The binder covered a patch on the AP complex sigma subunit where a short helical stretch exposes leucine, isoleucine and phenylalanine side chains, bordered by loops and charged residues. It was a 70-residue minibinder that laid two helices across this surface. All structures described here are computational estimates, as is every gain, loss or lack of change; none was measured.

Target sequence: MIKAILIFNNHGKPRLSKFYEHYSEDTEQQIIRETFHLVSKRDENVCNFLEGGMLIDGSDNKLIYRHYATLYFVFCVDSSESELGILDLIQVFVETLDKCFENVCELDLIFHVDKVHNILAEMVMGGMVLETNMNEIITQVDAQNKMEKSETFIFQSPRQDR

Starting binder: GREEIRRRIRILRRDIRRAKEYRRYFEEEIENNEDLDEEAIEEYREYIIELEELIVDYETEIRRLERLLQ

This is the structural model for those sequences.
Amino acid sequence: MIKAILIFNNHGKPRLSKFYEHYSEDTEQQIIRETFHLVSKRDENVCNFLEGGMLIDGSDNKLIYRHYATLYFVFCVDSSESELGILDLIQVFVETLDKCFENVCELDLIFHVDKVHNILAEMVMGGMVLETNMNEIITQVDAQNKMEKSETFIFQSPRQDR
Amino acid sequence: GREEIRRRIRILRRDIRRAKEYRRYFEEEIENNEDLDEEAIEEYREYIIELEELIVDYETEIRRLERLLQ
Repeated sequence: MIKAILIFNNHGKPRLSKFYEHYSEDTEQQIIRETFHLVSKRDENVCNFLEGGMLIDGSDNKLIYRHYATLYFVFCVDSSESELGILDLIQVFVETLDKCFENVCELDLIFHVDKVHNILAEMVMGGMVLETNMNEIITQVDAQNKMEKSETFIFQSPRQDR
Repeated sequence: GREEIRRRIRILRRDIRRAKEYRRYFEEEIENNEDLDEEAIEEYREYIIELEELIVDYETEIRRLERLLQ
């Protein structure tokens, strides 16, 4: 099961946080801070982190991550998830974002985070992997955007999903 | 390689232009949009601060990459 998906900048500012289990707001903030501390100390060009001893609520969890440009993409998962499978999923997520935003950057996460959540929702539901085919993900996101009449990609629109 | 460094610089310059456009939009909204309440104005000011920080970060990275090209 995927327990959380977190995106940070190089300074530790969270740009996206999605929890698939219920936690108090204070617990969520603690998880966010501890996750960044662990991944930033690994000091690497290495695009993955296999378990760091971070425990959510005393469970054995793994932090699997990729550092892409100025962003850390971090998946917190339990032992039922394949580490290689999650690394592939992170890669698909980053490639999908790159295609949708024409080389994704931190600005896109600040001002279009709703579209990022929509992409993620096509890939993961309730902590379960739904889809790993990038073309199918994009097709579903485009269909969703048409139904919602979302204007979140408009250059001058503030975020709507806060 | 050198071509990858040049590509990174081009993307960073694009993103600086985008950040400056967002900053200008929020500055103009604060100055000209009489319908903004105080909470919206404060939110827009926070965005401007983040955009200025991003521009500095991107400019710093460009200077680092340019040194690698010389």

Each round made one replacement in the template, meaning the best design up to that point, and was judged against it.

The first round made Ile11Phe in the binder's first helix, where the isoleucine only grazed the target's Asn103. The model said this strengthened the interface. The phenylalanine rested against Asn103, and the binder's Tyr47 picked up a contact with the target's Pro158. The larger ring probably filled a gap that isoleucine could not span. Phe11 was carried forward in the template.

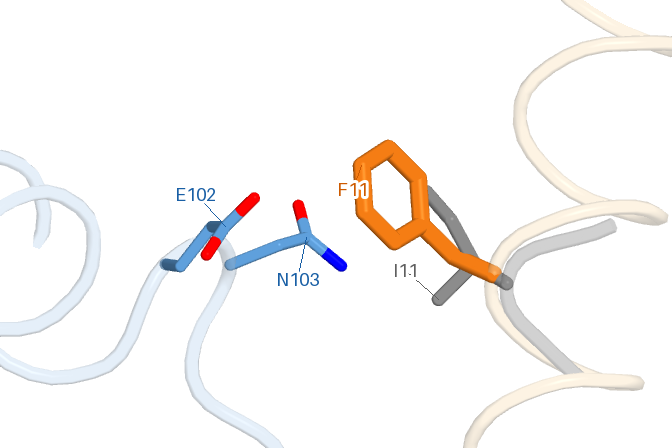
Ile11Phe beside the target's Glu102 and Asn103, with the old side chain in gray, the new one in orange and target residues in blue. Each close-up shows one of several predicted models, with close polar atoms joined by dashes; the text counts only contacts that most of the models share.

Tyr22Phe removed the hydroxyl from a first-helix residue that lay against the target's Phe111 and Phe155 and hydrogen-bonded to His112. The predicted change in binding was a decrease. The ring now touched Leu107 and Phe111, but the His112 bond and the Phe155 contact were gone, as was the bond from the binder's Asp57 to the target's His11. The hydroxyl seemed to help hold the ring in position.

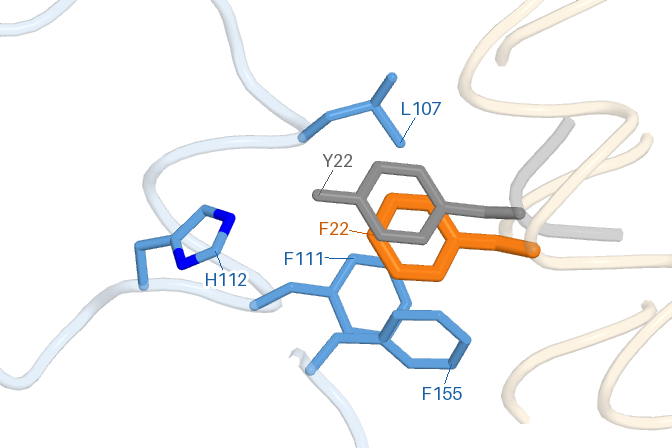
Tyr22Phe with the target's Leu107, Phe111, His112 and Phe155.

Tyr25Thr, farther along that helix, changed a residue with no stable hold on the target. With it applied, binding was expected to stay about the same. Threonine made no lasting contact either, and losing the Tyr22 contact with the target's Phe155 and the Tyr47 contact with Pro158 had no evident cost. The template kept Tyr25.

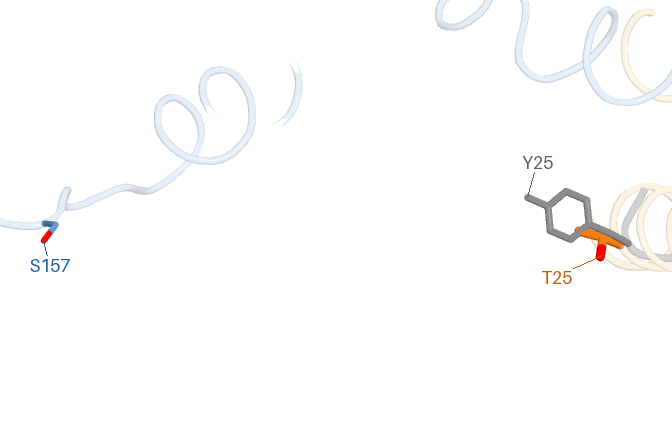
Tyr25Thr near the target's Ser157.

In the second helix, Tyr47Arg replaced a ring that sat against the target's Ile110, Phe111 and Pro158. The model indicated a weaker interface. Arginine retained only Phe111, and the binder shifted, with its Leu54 now reaching Ile110. A flexible, charged side chain was probably a poor substitute for a broad ring on this nonpolar surface.

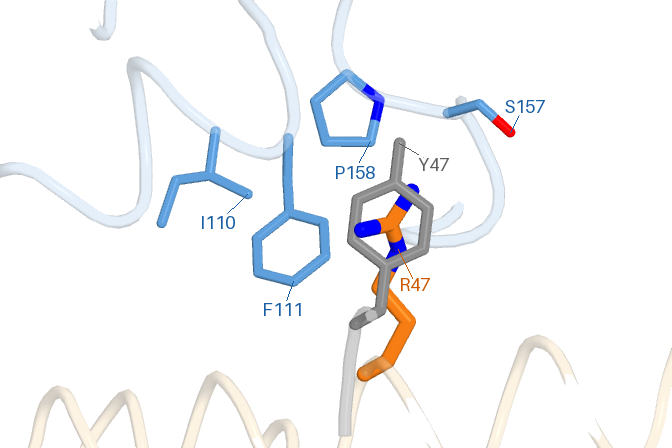
Tyr47Arg with the target's Ile110, Phe111, Ser157 and Pro158.

Asp15Asn neutralized a first-helix residue that leaned on the target's Cys105. Computed binding went down. Asparagine still touched Cys105, and the binder's Phe11 now did too, but Arg14 lost its hydrogen bond to the target's Asn103 backbone. The aspartate may have helped to orient its neighboring arginine.

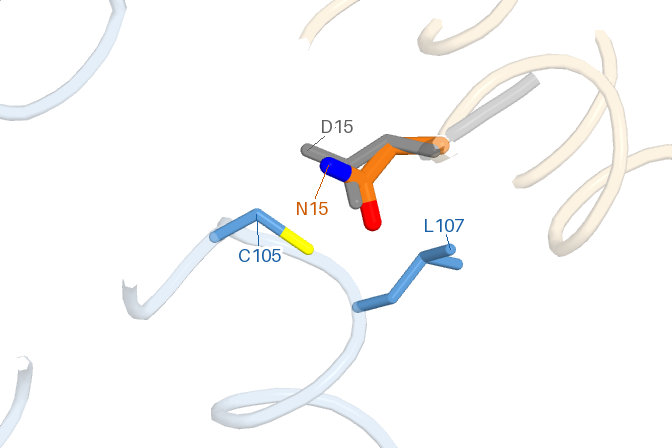
Asp15Asn beside the target's Cys105 and Leu107.

Asp15Glu kept the charge of that same Cys105 neighbor and lengthened it by one carbon. Here the hold on the target was expected to weaken greatly. Glutamate maintained the Cys105 contact and the binder's Tyr22 gained one with Leu107, yet the bond from Arg14 to the Asn103 backbone disappeared again. Taken together, the two variants suggested that both the charge and the short reach of aspartate mattered.

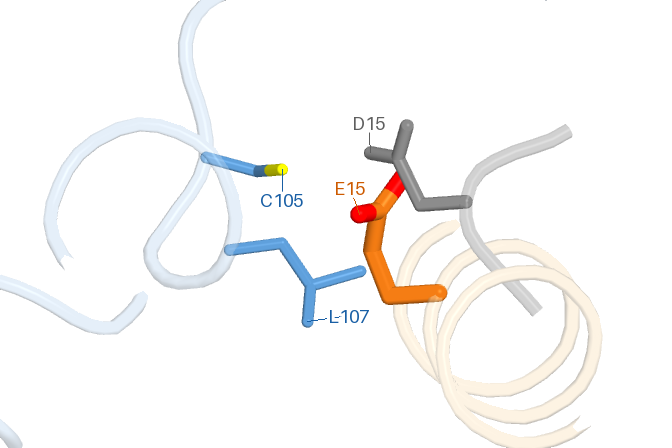
Asp15Glu beside the target's Cys105 and Leu107.

Arg18Tyr changed the first-helix residue that formed a salt bridge with the target's Asp108. According to the model, the interface weakened. The binder shifted, the tyrosine settled against the target's Arg159 and Arg162, and the binder's Arg14 ended up close to the like-charged Arg159. The new contacts apparently could not make up for the lost charge pair.

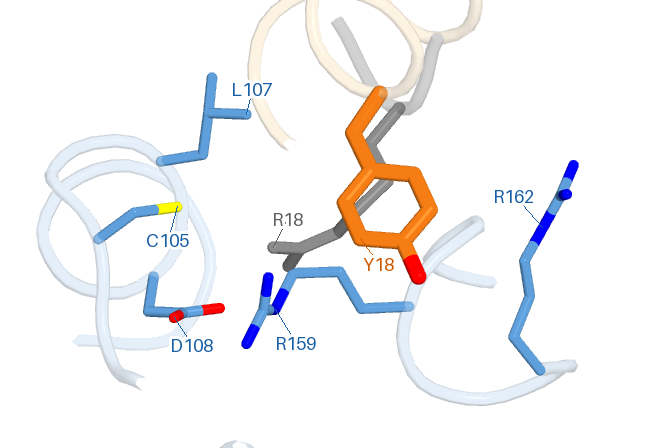
Arg18Tyr with the target's Cys105, Leu107, Asp108, Arg159 and Arg162.

Arg7Asn shortened a side chain early in the first helix that hydrogen-bonded to the target's Asn103. Predicted binding was essentially unchanged. The asparagine found no regular partner, so the original bond was probably worth little, as is common for exposed polar contacts that compete with water. Arg7 stayed in the template.

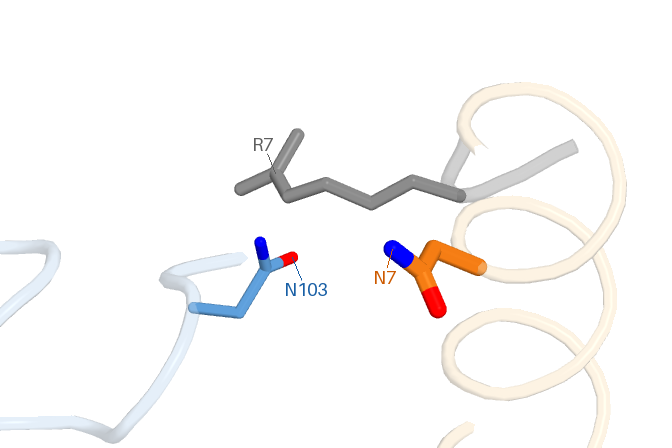
Arg7Asn near the target's Asn103.

Leu54Lys put a charge in the second helix, where leucine nestled against the target's Glu106 and Leu107. With this replacement, binding was expected to fall sharply. Lysine kept the Leu107 contact and formed a salt bridge with Glu106, but it also came close to the target's positive Arg15. The binder's Asp15 and Ala19 lost their contacts with Cys105 and Leu107, respectively. Repulsion and the cost of partly burying a charge likely outweighed the new bridge.

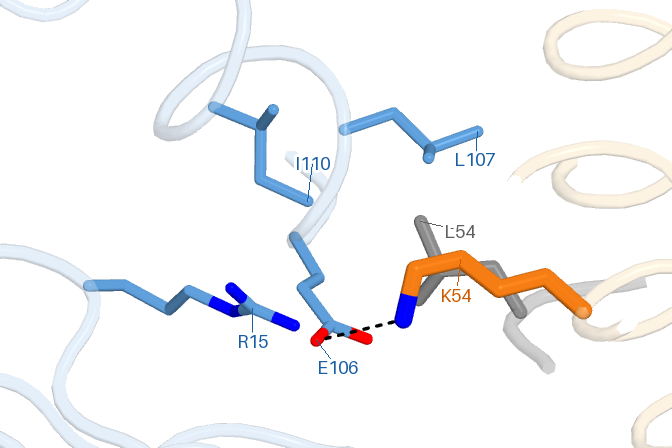
Leu54Lys with the target's Arg15, Glu106, Leu107 and Ile110.

Asp37Asn altered a binder loop residue that had no persistent contact with the target. The model left the strength of the interface about where it was. Asparagine likewise stayed clear, and although the binder's Tyr22 let go of Phe155, the charge here appeared to matter little. The replacement was not kept.

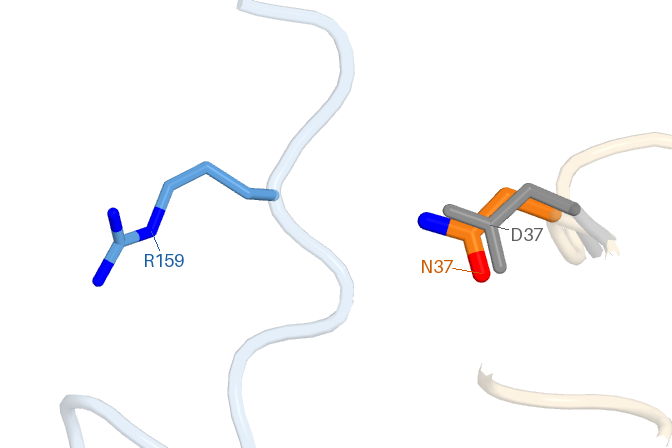
Asp37Asn with the target's Arg159.

Tyr22Leu returned to the binder residue that touched Phe111 and Phe155 and bonded to His112. The computed effect was a drop in binding. Leucine contacted Leu107 and Phe111, just as phenylalanine had, and the binder's Tyr47 slipped off Ile110. Neither substitute could hydrogen-bond to His112, which suggested that a nonpolar side chain alone was insufficient.

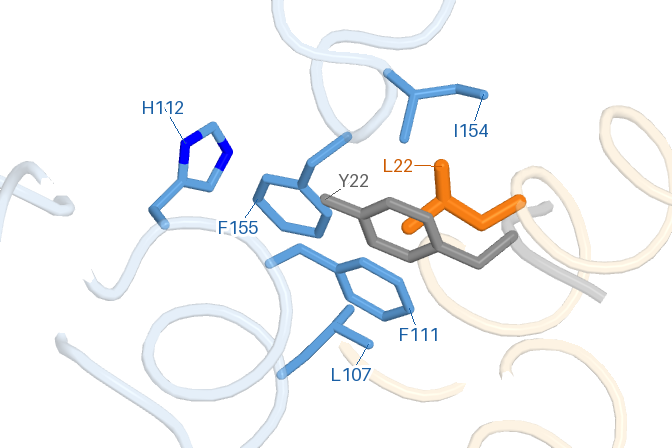
Tyr22Leu with the target's Leu107, Phe111, His112, Ile154 and Phe155.

Arg14Gly removed the first-helix side chain that hydrogen-bonded to the backbone of the target's Glu102 and Asn103. The interaction was expected to become much weaker. Glycine made no reliable contact, and the binder's Tyr47 lost Ile110, while Tyr22 gained Leu107 and Tyr58 gained Thr70. The arginine had probably anchored the binder to this target loop, though glycine also tends to destabilize helices.

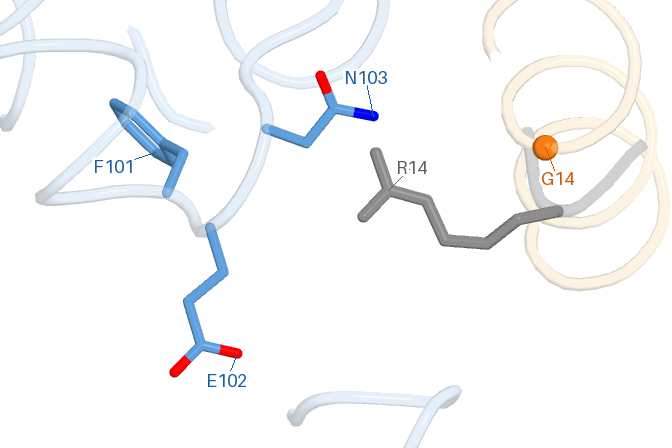
Arg14Gly beside the target's Phe101, Glu102 and Asn103.

Asp37Glu lengthened the binder loop residue that stood clear of the target. The model showed no real difference in the interface. Glutamate also found no steady partner, consistent with a position outside the binding surface, and the template retained Asp37.

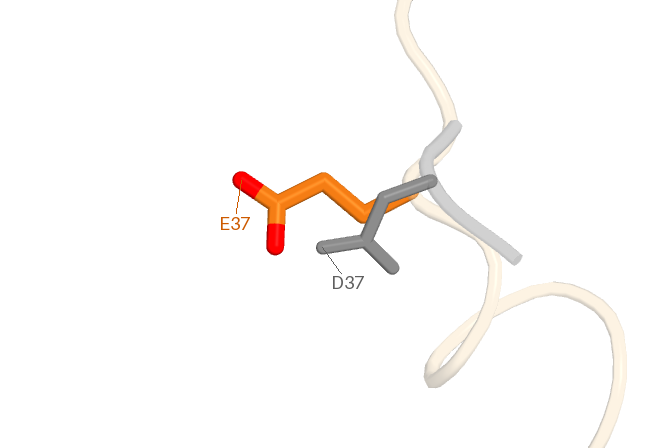
Asp37Glu, with the old binder laid onto the new pose and no target residue close enough to be drawn.

Arg14His placed a shorter, ring-bearing side chain where arginine bonded to the Glu102 and Asn103 backbone. Predicted binding decreased steeply. Histidine, like glycine, failed to engage the target, and the binder's Tyr22 lost Phe155. Since restoring a polar side chain did not help, the likely requirement was arginine's reach and its positively charged cluster of hydrogen-bond donors.

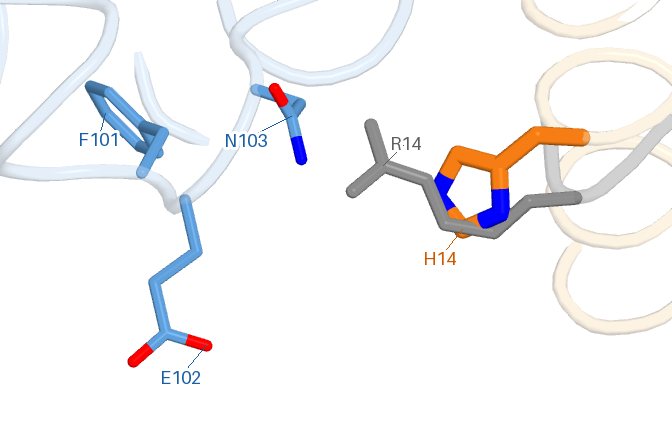
Arg14His beside the target's Phe101, Glu102 and Asn103.

Asp57Tyr changed a second-helix residue that touched and hydrogen-bonded to the target's His11. Once it was applied, the interface was expected to strengthen. The tyrosine gave up His11 and lay against the target's Thr70 instead. Covering that loop with a ring was plausibly worth more than the aspartate's polar contact. Tyr57 joined Phe11 in the template.

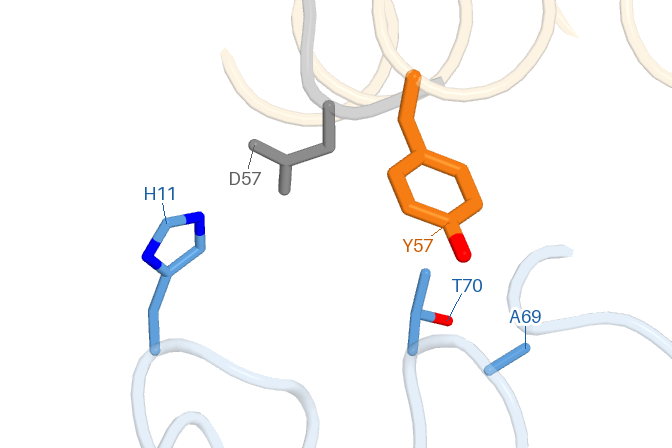
Asp57Tyr with the target's His11, Ala69 and Thr70.

Next door, Tyr58Arg replaced a ring that only brushed the target's Cys105, Glu106 and Leu107. The model pointed to a much weaker interface. It could not place this variant on the target with confidence, so no new contacts could be trusted. The tyrosine's light contacts did not explain so large a loss, though it may have supported the binder's own fold.

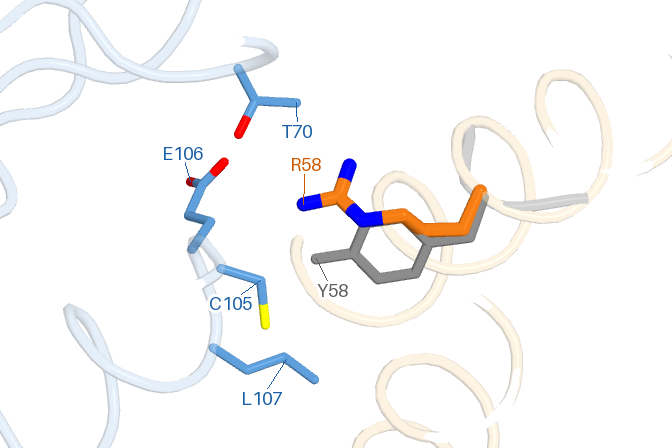
Tyr58Arg, with the variant laid onto the earlier design's pose, near the target's Thr70, Cys105, Glu106 and Leu107.

The best design overall carried Ile11Phe and Asp57Tyr. It was predicted to bind far better than the starting design, and its interface was modelled with confidence.

Final binder: GREEIRRRIRFLRRDIRRAKEYRRYFEEEIENNEDLDEEAIEEYREYIIELEELIVYYETEIRRLERLLQ

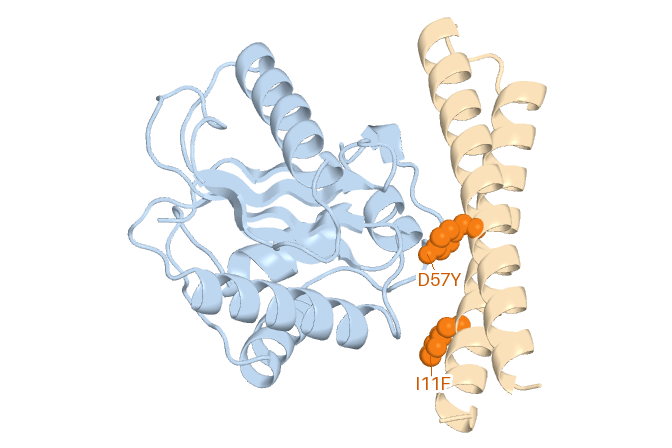
The whole final complex, with the target in pale blue, the binder in pale orange and the side chains that differ from the start as orange spheres.

The predictions favored nonpolar cover over the target's Leu107, Ile110 and Phe111, supplied by the binder's Ala19, Tyr22, Phe26, Tyr47, Leu51 and Leu54. Of these, Ala19, Phe26 and Leu51 went untested. Around that center they favored specific polar partners: Arg14 for the Glu102 and Asn103 backbone, Arg18 for Asp108, the Tyr22 hydroxyl for His112, and a short, acidic Asp15 beside Cys105. The binder's Glu43 and Glu50 also paired with the target's Arg159 and Arg15 in the final model, though neither was varied.

Both predicted gains came from aromatic rings at the edges, Phe11 against the target's Asn103 and Tyr57 against Thr70, while binder positions 7, 25 and 37 tolerated the replacements tried. The models argued against putting positive charge at binder positions 47, 54 or 58, against giving up either arginine at 14 and 18 or the tyrosine at 22, and against even conservative changes to Asp15.